The target is the uncharacterized lipoprotein ChiQ from Escherichia coli.

Target sequence: CAQSTAPQEDSRLKEAYSACINTAQGSPEKIEACQSVLNVLKKEKQHQQFADQESVRVLDYQQCLRATQTGNDQAVKADCDKVWQEIRSNNK

Starting minibinder sequence: SNLNVSPAMRRLLLDIVDDLRRMVNNGASPRRLRRRARRYARRLRRRYGRRDRLVVRVMREMMRHLARKYRAGRIDMARAQLEAMRTFVNAL

The predicted pose of the binder on its target:
């Protein structure tokens, strides 16, 4: 049955995404590359809520990093670190 | 977690990543890289598209992003994508 094989693949895929994120160490290039896995997760019902929420967190982080390039880096950097820690906590 | 990708599939995936990395390191043309990646994607779909369809979809997505970044001249982004591909395969 299709149901008996899909959950195993979904769990494996999310774990692989989390491993990708955990090795990125906040690097915007590596985080962007991990979106390849996330895009596939978005299409899987079991992980859709996680993938949608994670996509928002990743976008927030990327936008935050772009803001650090316009000045006032200390306050903006602290905000970016908070978003990154949220991403980390959801990929433990 | 226990990953169910066969040793033969894991070896093929790593060989694909290594071959594409060598092409980037050797300055292959973007068109040649895209053609090679498309050939690998078709091979993976034929061999593993039913048993490991989500893994194959992720690899195809990652190769597509690699080729796009490389064509755009974004070599640092392409190298980050290759690292993400290796991390993904190692987590399977």

All structures and effects on binding described here come from a structure prediction model, not from experiment.

## Step 1: V58I/T87Y

Predicted affinity falls when the binder takes V58I/T87Y, so the starting design remains the incumbent. In binder helix 3, V58 lies against the target's hydrophobic L13, V37 and V40, whereas isoleucine keeps only the valines. In helix 4, tyrosine meets target T23 as threonine does, its ring finding no new partner. Either mutation could be responsible.

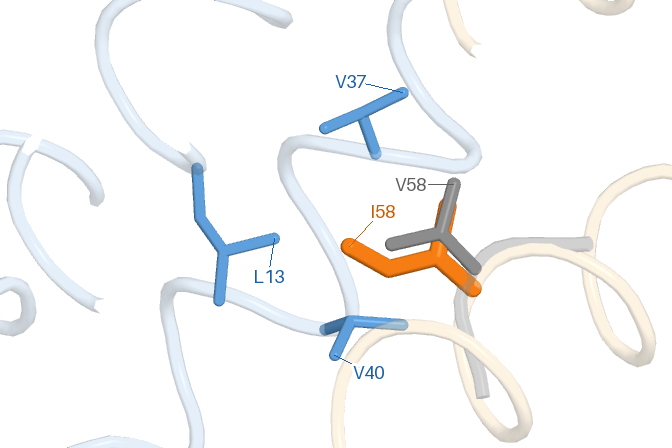
V58I beside target L13, V37 and V40, with the old side chain in gray, the new one in orange and target residues in blue. These views use one predicted model apiece and draw its polar contacts as dashes; only those that persist from model to model count as bonds in the text.

## Step 2: R51H/R57M

R51H/R57M leaves predicted binding essentially unchanged and is not kept. Loop position 51 only grazes target E9 with either side chain. In helix 3, methionine preserves the packing against target V40 but removes both a salt bridge to target E44 and a positive charge near target K43. The lost attraction and the relieved repulsion may offset each other.

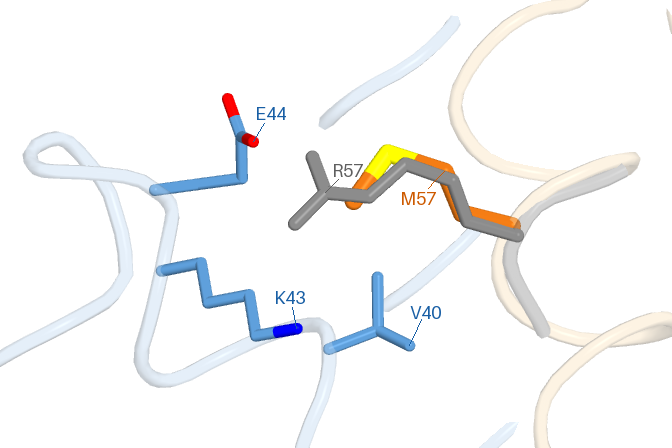
R57M with target V40, K43 and E44.

## Step 3: N4K/Q81H

N4K/Q81H comes out about level in the prediction, and the incumbent stays. Loop residue 4, previously at the fringe of target R12, gains a backbone hydrogen bond with it. In helix 4, histidine still rests on target A33 but lacks glutamine's hydrogen bond to target S36, so one polar contact may compensate for another.

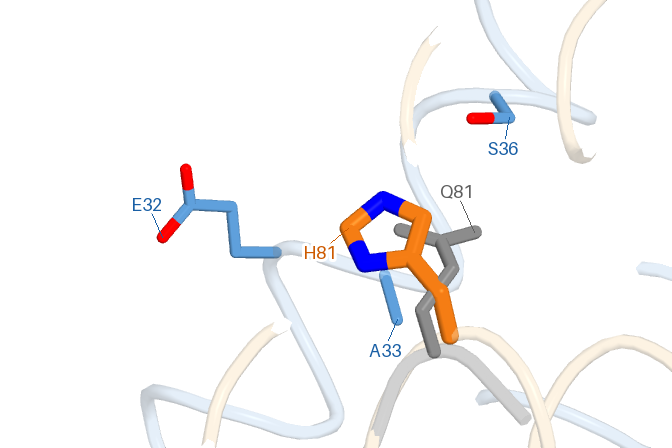
Q81H with target E32, A33 and S36.

## Step 4: L3G/N4S/T87S

Predicted affinity holds roughly steady with L3G/N4S/T87S, which is set aside. Glycine gives up leucine's packing against target R12, while S4 hydrogen-bonds to that arginine. S87 replaces packing against target T23 with a hydrogen bond. Small polar side chains appear to be tolerated here, without a net advantage.

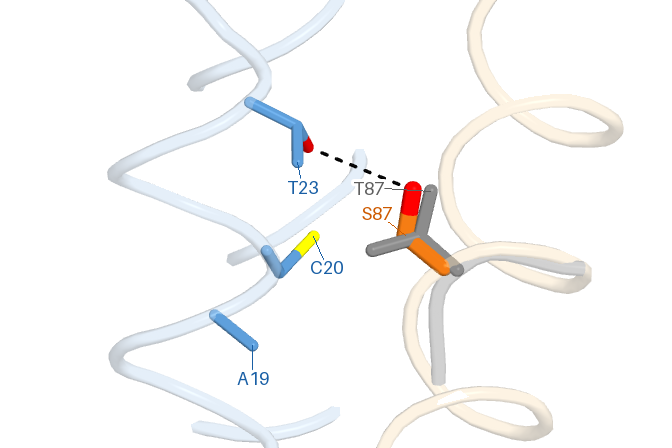
T87S with target A19, C20 and T23.

## Step 5: L3P/R57D

Predicted affinity rises with L3P/R57D, which becomes the incumbent. Proline largely withdraws from target R12, which gains a backbone hydrogen bond with the binder's terminal L92. Aspartate keeps the contact with target V40, loses the salt bridge to target E44 and removes the positive charge beside target K43. Reduced repulsion or a stiffer N-terminal loop could explain the gain, but the two are not separated.

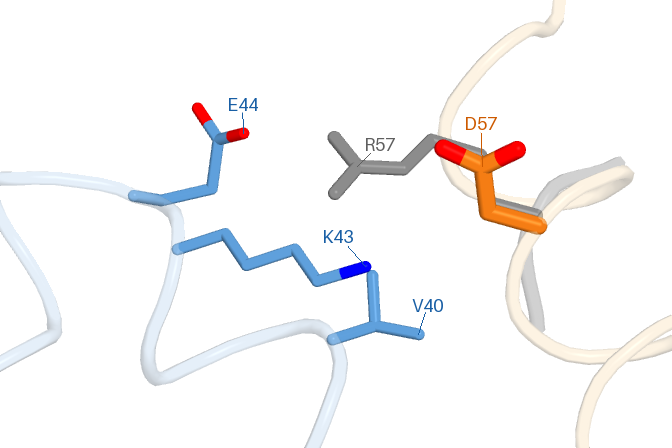
R57D with target V40, K43 and E44.

## Step 6: D57R/E61Q/K69F

The modelled interface deteriorates under D57R/E61Q/K69F, and these helix 3 mutations are dropped. R57 recovers its salt bridge to target E44, but Q61, though still against target S36, lacks the hydrogen bond to target N39. Phenylalanine cannot replace lysine's salt bridge to target E32. The polar losses plausibly outweigh the recovered pair.

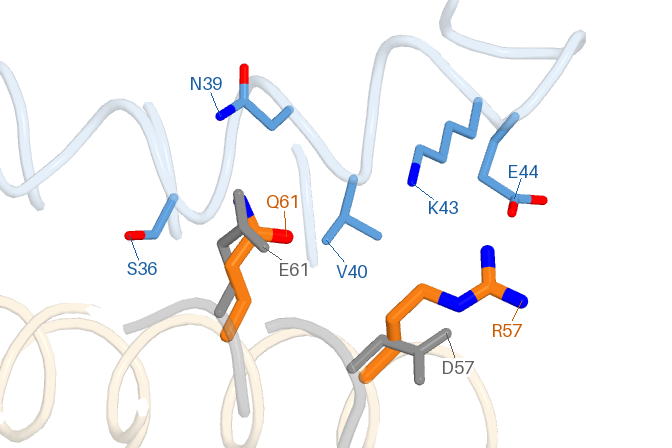
E61Q and D57R with target S36, N39, V40, K43 and E44.

## Step 7: H65F/A80E

H65F/A80E comes out behind the incumbent in the prediction. Position 65 in helix 3 remains peripheral to target E32, S36 and N39. In helix 4, A80 fits against target E29 and K30, whereas glutamate touches only the lysine, perhaps because target E29 repels it. The salt bridge from binder K69 to target E32 also disappears.

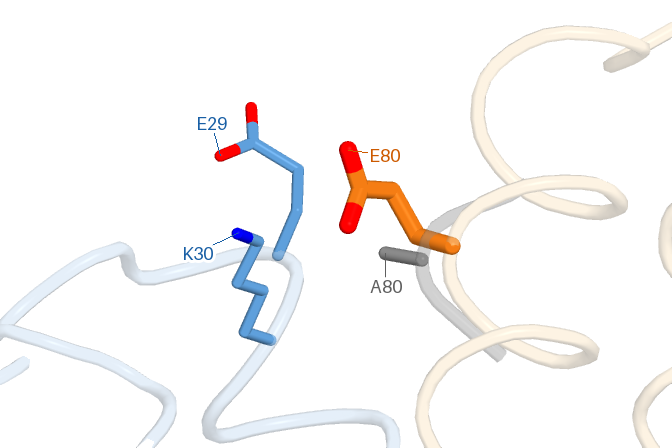
A80E with target E29 and K30.

## Step 8: S1L/A84I

With S1L/A84I the design is less likely to bind, by the model, and is discarded. Residue 1 has no lasting target contact in either form. In helix 4, isoleucine extends alanine's contact with target A33 to target C20, K30 and C34. However, binder A80 leaves target K30, and binder Q81 loses its hydrogen bond to target S36. The added bulk may wedge the helices apart.

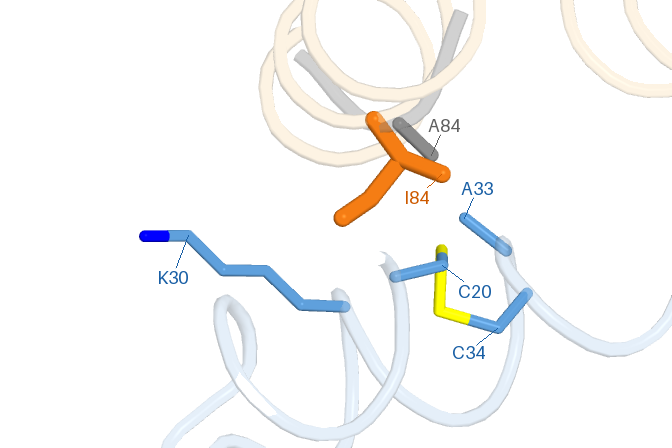
A84I with target C20, K30, A33 and C34.

## Step 9: P3F/E61I/Q81N

Predicted binding is sharply reduced by P3F/E61I/Q81N, and the incumbent stands. Beforehand, P3 only brushes target R12, while E61 hydrogen-bonds to target N39, and Q81 to target S36 and the backbone of target A33. Isoleucine has no polar group and asparagine has less reach than glutamine, which may matter. The model cannot place this mutant reliably, so its contacts offer no explanation.

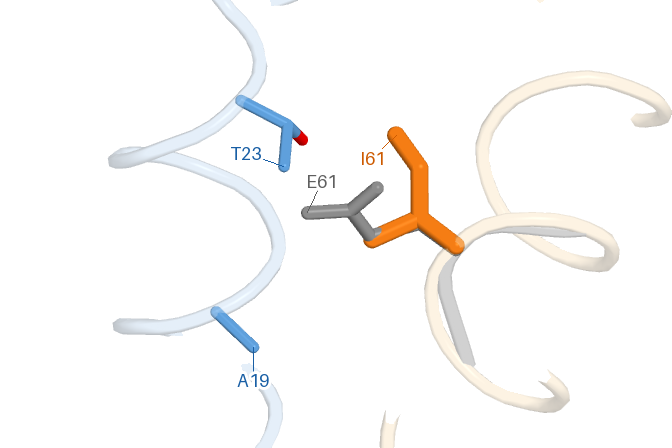
E61I with target A19 and T23, the old binder superimposed on the new pose.

## Step 10: V58Y/L92E

Predicted affinity falls steeply with V58Y/L92E, which is rejected. In the incumbent, V58 nestles among target L13, V37 and V40, and L92 has a backbone hydrogen bond with target R12. No dependable arrangement emerges for the mutant. Tyrosine may be too large for the hydrophobic patch, although the added terminal charge could also contribute.

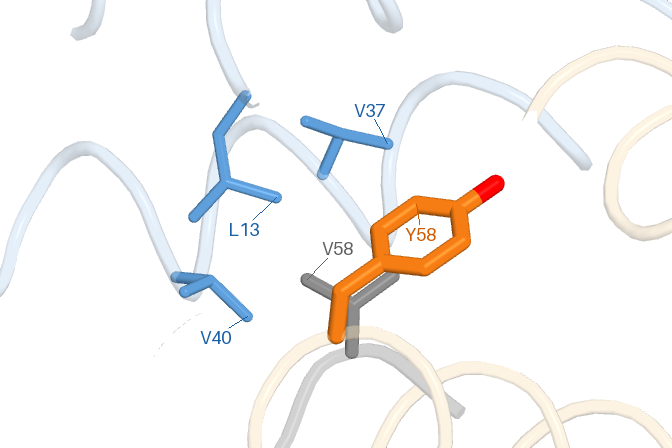
V58Y with target L13, V37 and V40.

## Step 11: P3G/A91G

P3G/A91G makes little difference to predicted binding and is not carried forward. The glycines remove a marginal loop contact with target R12 and the packing of helix 4 residue 91 against target A16. Meanwhile, binder S1 gains hydrogen bonds to target E15 and binder N4 settles against target R12, suggesting that the chain ends can trade contacts at little cost.

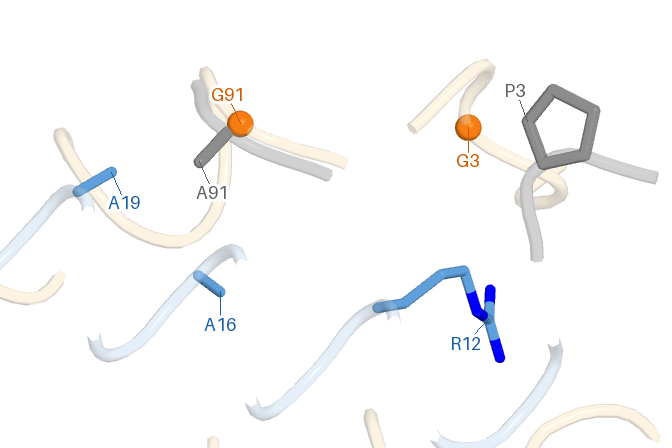
A91G and P3G with target R12, A16 and A19.

## Step 12: M62Q/K69L

M62Q/K69L probably reduces predicted binding, so the incumbent is retained. In helix 3, glutamine lies against target S36 much as methionine does. Leucine, being uncharged, forfeits the salt bridge to target E32, and binder A80 also parts from target E29 and K30. K69 may help to hold this end of the interface together.

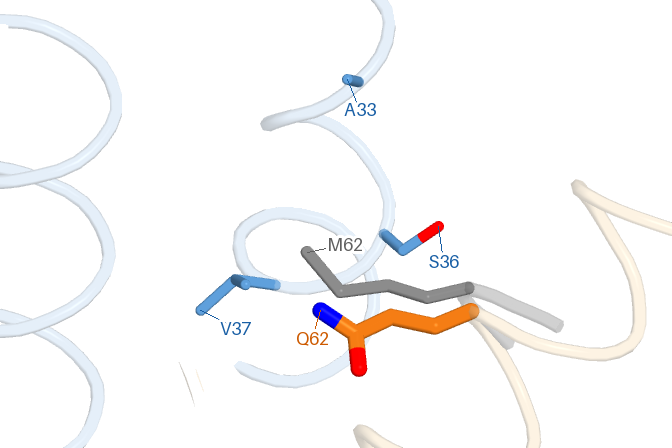
M62Q with target A33, S36 and V37.

## Step 13: D57R/V58I

The modelled interface improves with D57R/V58I, giving a new incumbent that also retains P3. Arginine exchanges packing against target V40 for the salt bridge to target E44. Isoleucine keeps target V37 and V40 but leaves target L13. Nearby, binder E61 gains contact with target V40, and binder M62 shifts from target S36 to V37.

Each mutation has already appeared in a losing combination, in steps 1 and 6. Those losses may reflect the accompanying mutations, or R57 and I58 may suit each other in this background.

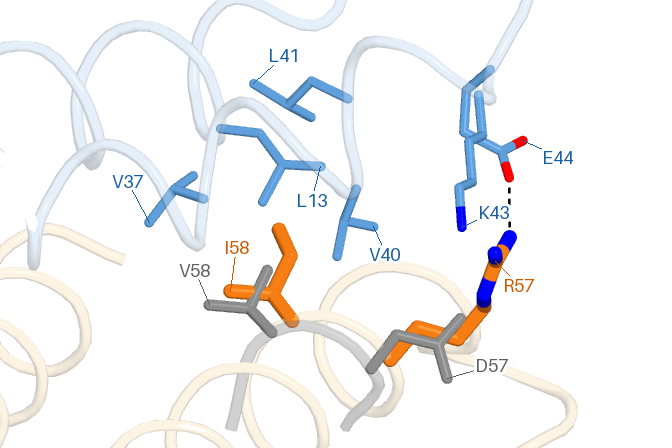
V58I and D57R with target L13, V37, V40, L41, K43 and E44.

## Step 14: I58V/K69F/T87P

I58V/K69F/T87P falls far behind the incumbent in the prediction. Valine regains target L13, but F69 loses the salt bridge to target E32, and P87 gives up threonine's contact with target A19. Proline also lacks the backbone amide hydrogen that a helix needs, so distortion of helix 4 may compound the lost charge pair.

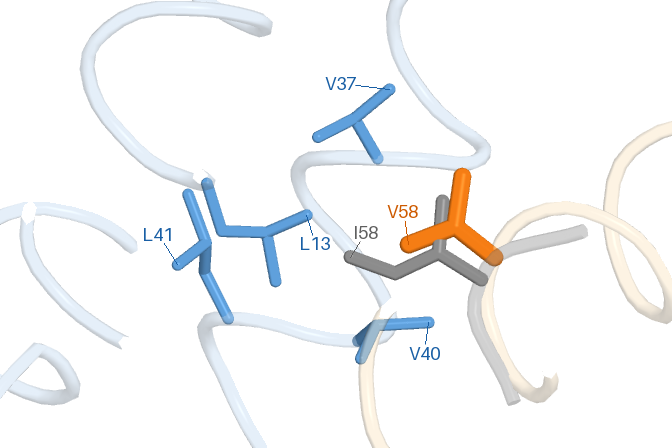
I58V with target L13, V37, V40 and L41.

## Step 15: M62Y/L92E

By the model, M62Y/L92E is less likely to bind, and it is not adopted. Tyrosine adds target S36 to methionine's contact with target V37, and E92 turns a glancing contact with target R12 into a salt bridge. Yet binder R53 and L54 lose target E44, and binder I58 loses target V40. The local gains seem to come at the expense of the seating of helix 3.

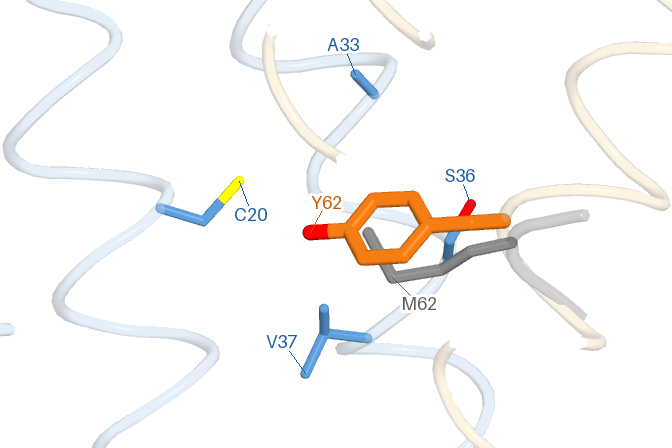
M62Y with target C20, A33, S36 and V37.

## Step 16: P3S/V5I/M9F

Predicted affinity rises slightly with P3S/V5I/M9F, and all three mutations enter the incumbent. Loop position 3 and helix 1 position 9 have no persistent target contact before or after, while I5 only just reaches target R12. The contacts do not explain the gain; an effect on the binder's own conformation is possible.

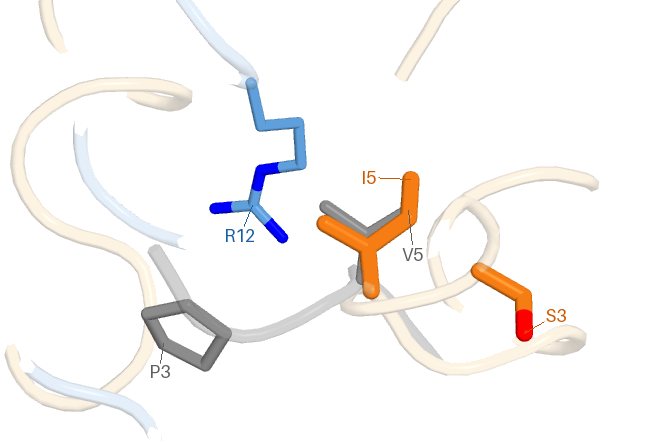
P3S and V5I with target R12, the old binder superimposed on the new pose.

## Step 17: R53P/K69L

The modelled interface deteriorates greatly with R53P/K69L, leaving the incumbent in place. Helix 3 loses salt bridges at both ends of its contact face, from R53 to target E44 and from K69 to target E32, and neither replacement engages the target. Between them, binder R57 loses its bridge to target E44 and binder E61 its hydrogen bond to target N39, consistent with loosening along the helix.

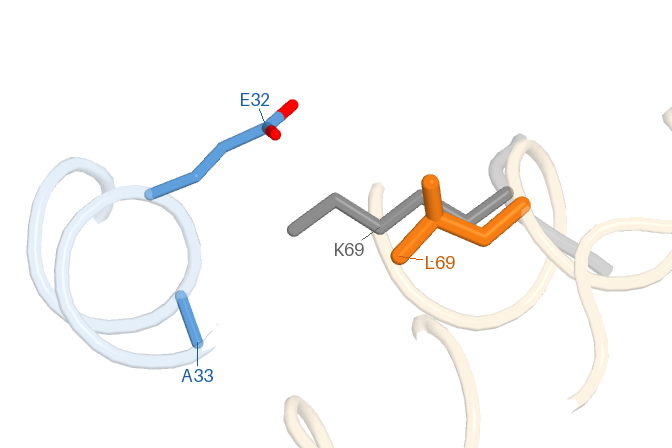
K69L with target E32 and A33.

## Step 18: E61I/Q81N

E61I/Q81N reduces predicted binding and is not kept. Isoleucine only skims target S36 and V40 and loses the hydrogen bond to target N39. Asparagine stays against target A33 but no longer hydrogen-bonds to its backbone or to target S36. The pair is thus unfavorable even without the P3F of step 9, suggesting that polarity, reach or both matter here.

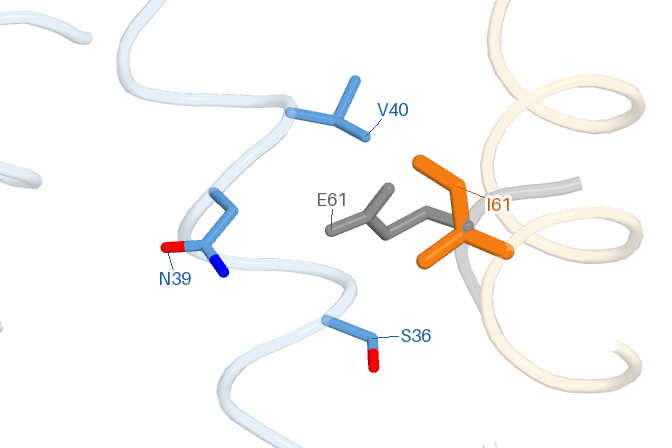
E61I with target S36, N39 and V40.

## Step 19: N4S/N25R/R53P

N4S/N25R/R53P comes out slightly behind in the prediction, and the incumbent holds. Serine loosens the contact with target R12, position 25 in helix 1 stays off the interface, and proline again removes a salt bridge to target E44. The milder penalty than in step 17 suggests that K69L contributes substantially there, although the other mutations blur the comparison.

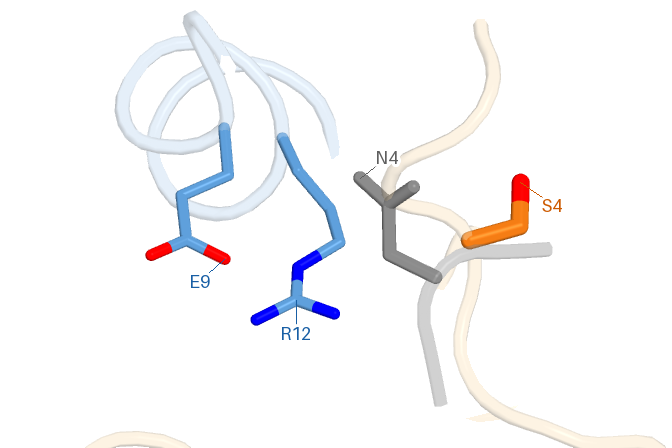
N4S with target E9 and R12.

## The final design and what the predictions favor

The best design is the incumbent from step 16, which differs from the start by L3S/V5I/M9F/V58I. It comes out far ahead of the starting design in the prediction, and its interface is modelled with confidence.

Final sequence: SNSNISPAFRRLLLDIVDDLRRMVNNGASPRRLRRRARRYARRLRRRYGRRDRLVVRIMREMMRHLARKYRAGRIDMARAQLEAMRTFVNAL

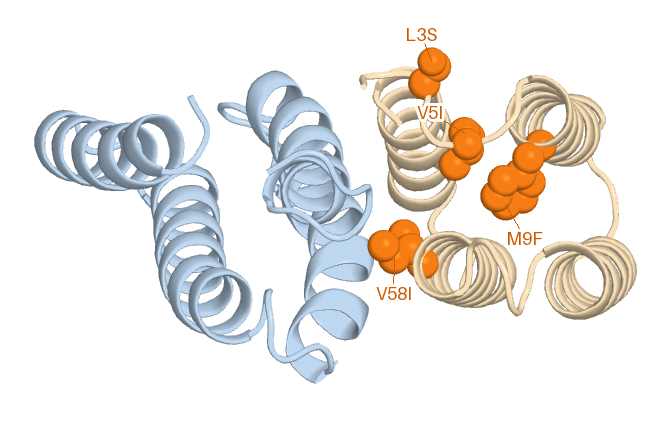
The whole final complex, with the target in pale blue, the binder in pale orange and side chains that differ from the start as orange spheres.

The predictions favor a binder whose helices 3 and 4 combine compact hydrophobic packing with polar anchors. Binder position 58 suits a branched aliphatic residue against target V37 and V40, supported by L54 on target L13 and F88 on target A16 and V37. Positive side chains flank this patch, with R53 and R57 facing target E44 and K69 facing target E32. Position 57 tolerates alternatives, whereas every combination replacing K69 is predicted to fare worse, in one case only probably.

Long polar residues are favored at binder positions 61 and 81, where they hydrogen-bond to target N39 and S36 respectively, although histidine at 81 is tolerated alongside N4K. Alanine suits positions 80 and 84, close against target E29, K30 and A33, and the N-terminal loop accepts varied side chains.

Because mutations are always combined, the liabilities remain inferences. The predictions argue against tyrosine at 58 or 62 (each tried only with L92E), larger residues at 80 or 84, proline within helix 4, and hydrophobic replacements for E61 or K69. They do not favor extra contacts at one position when these displace the interactions around it.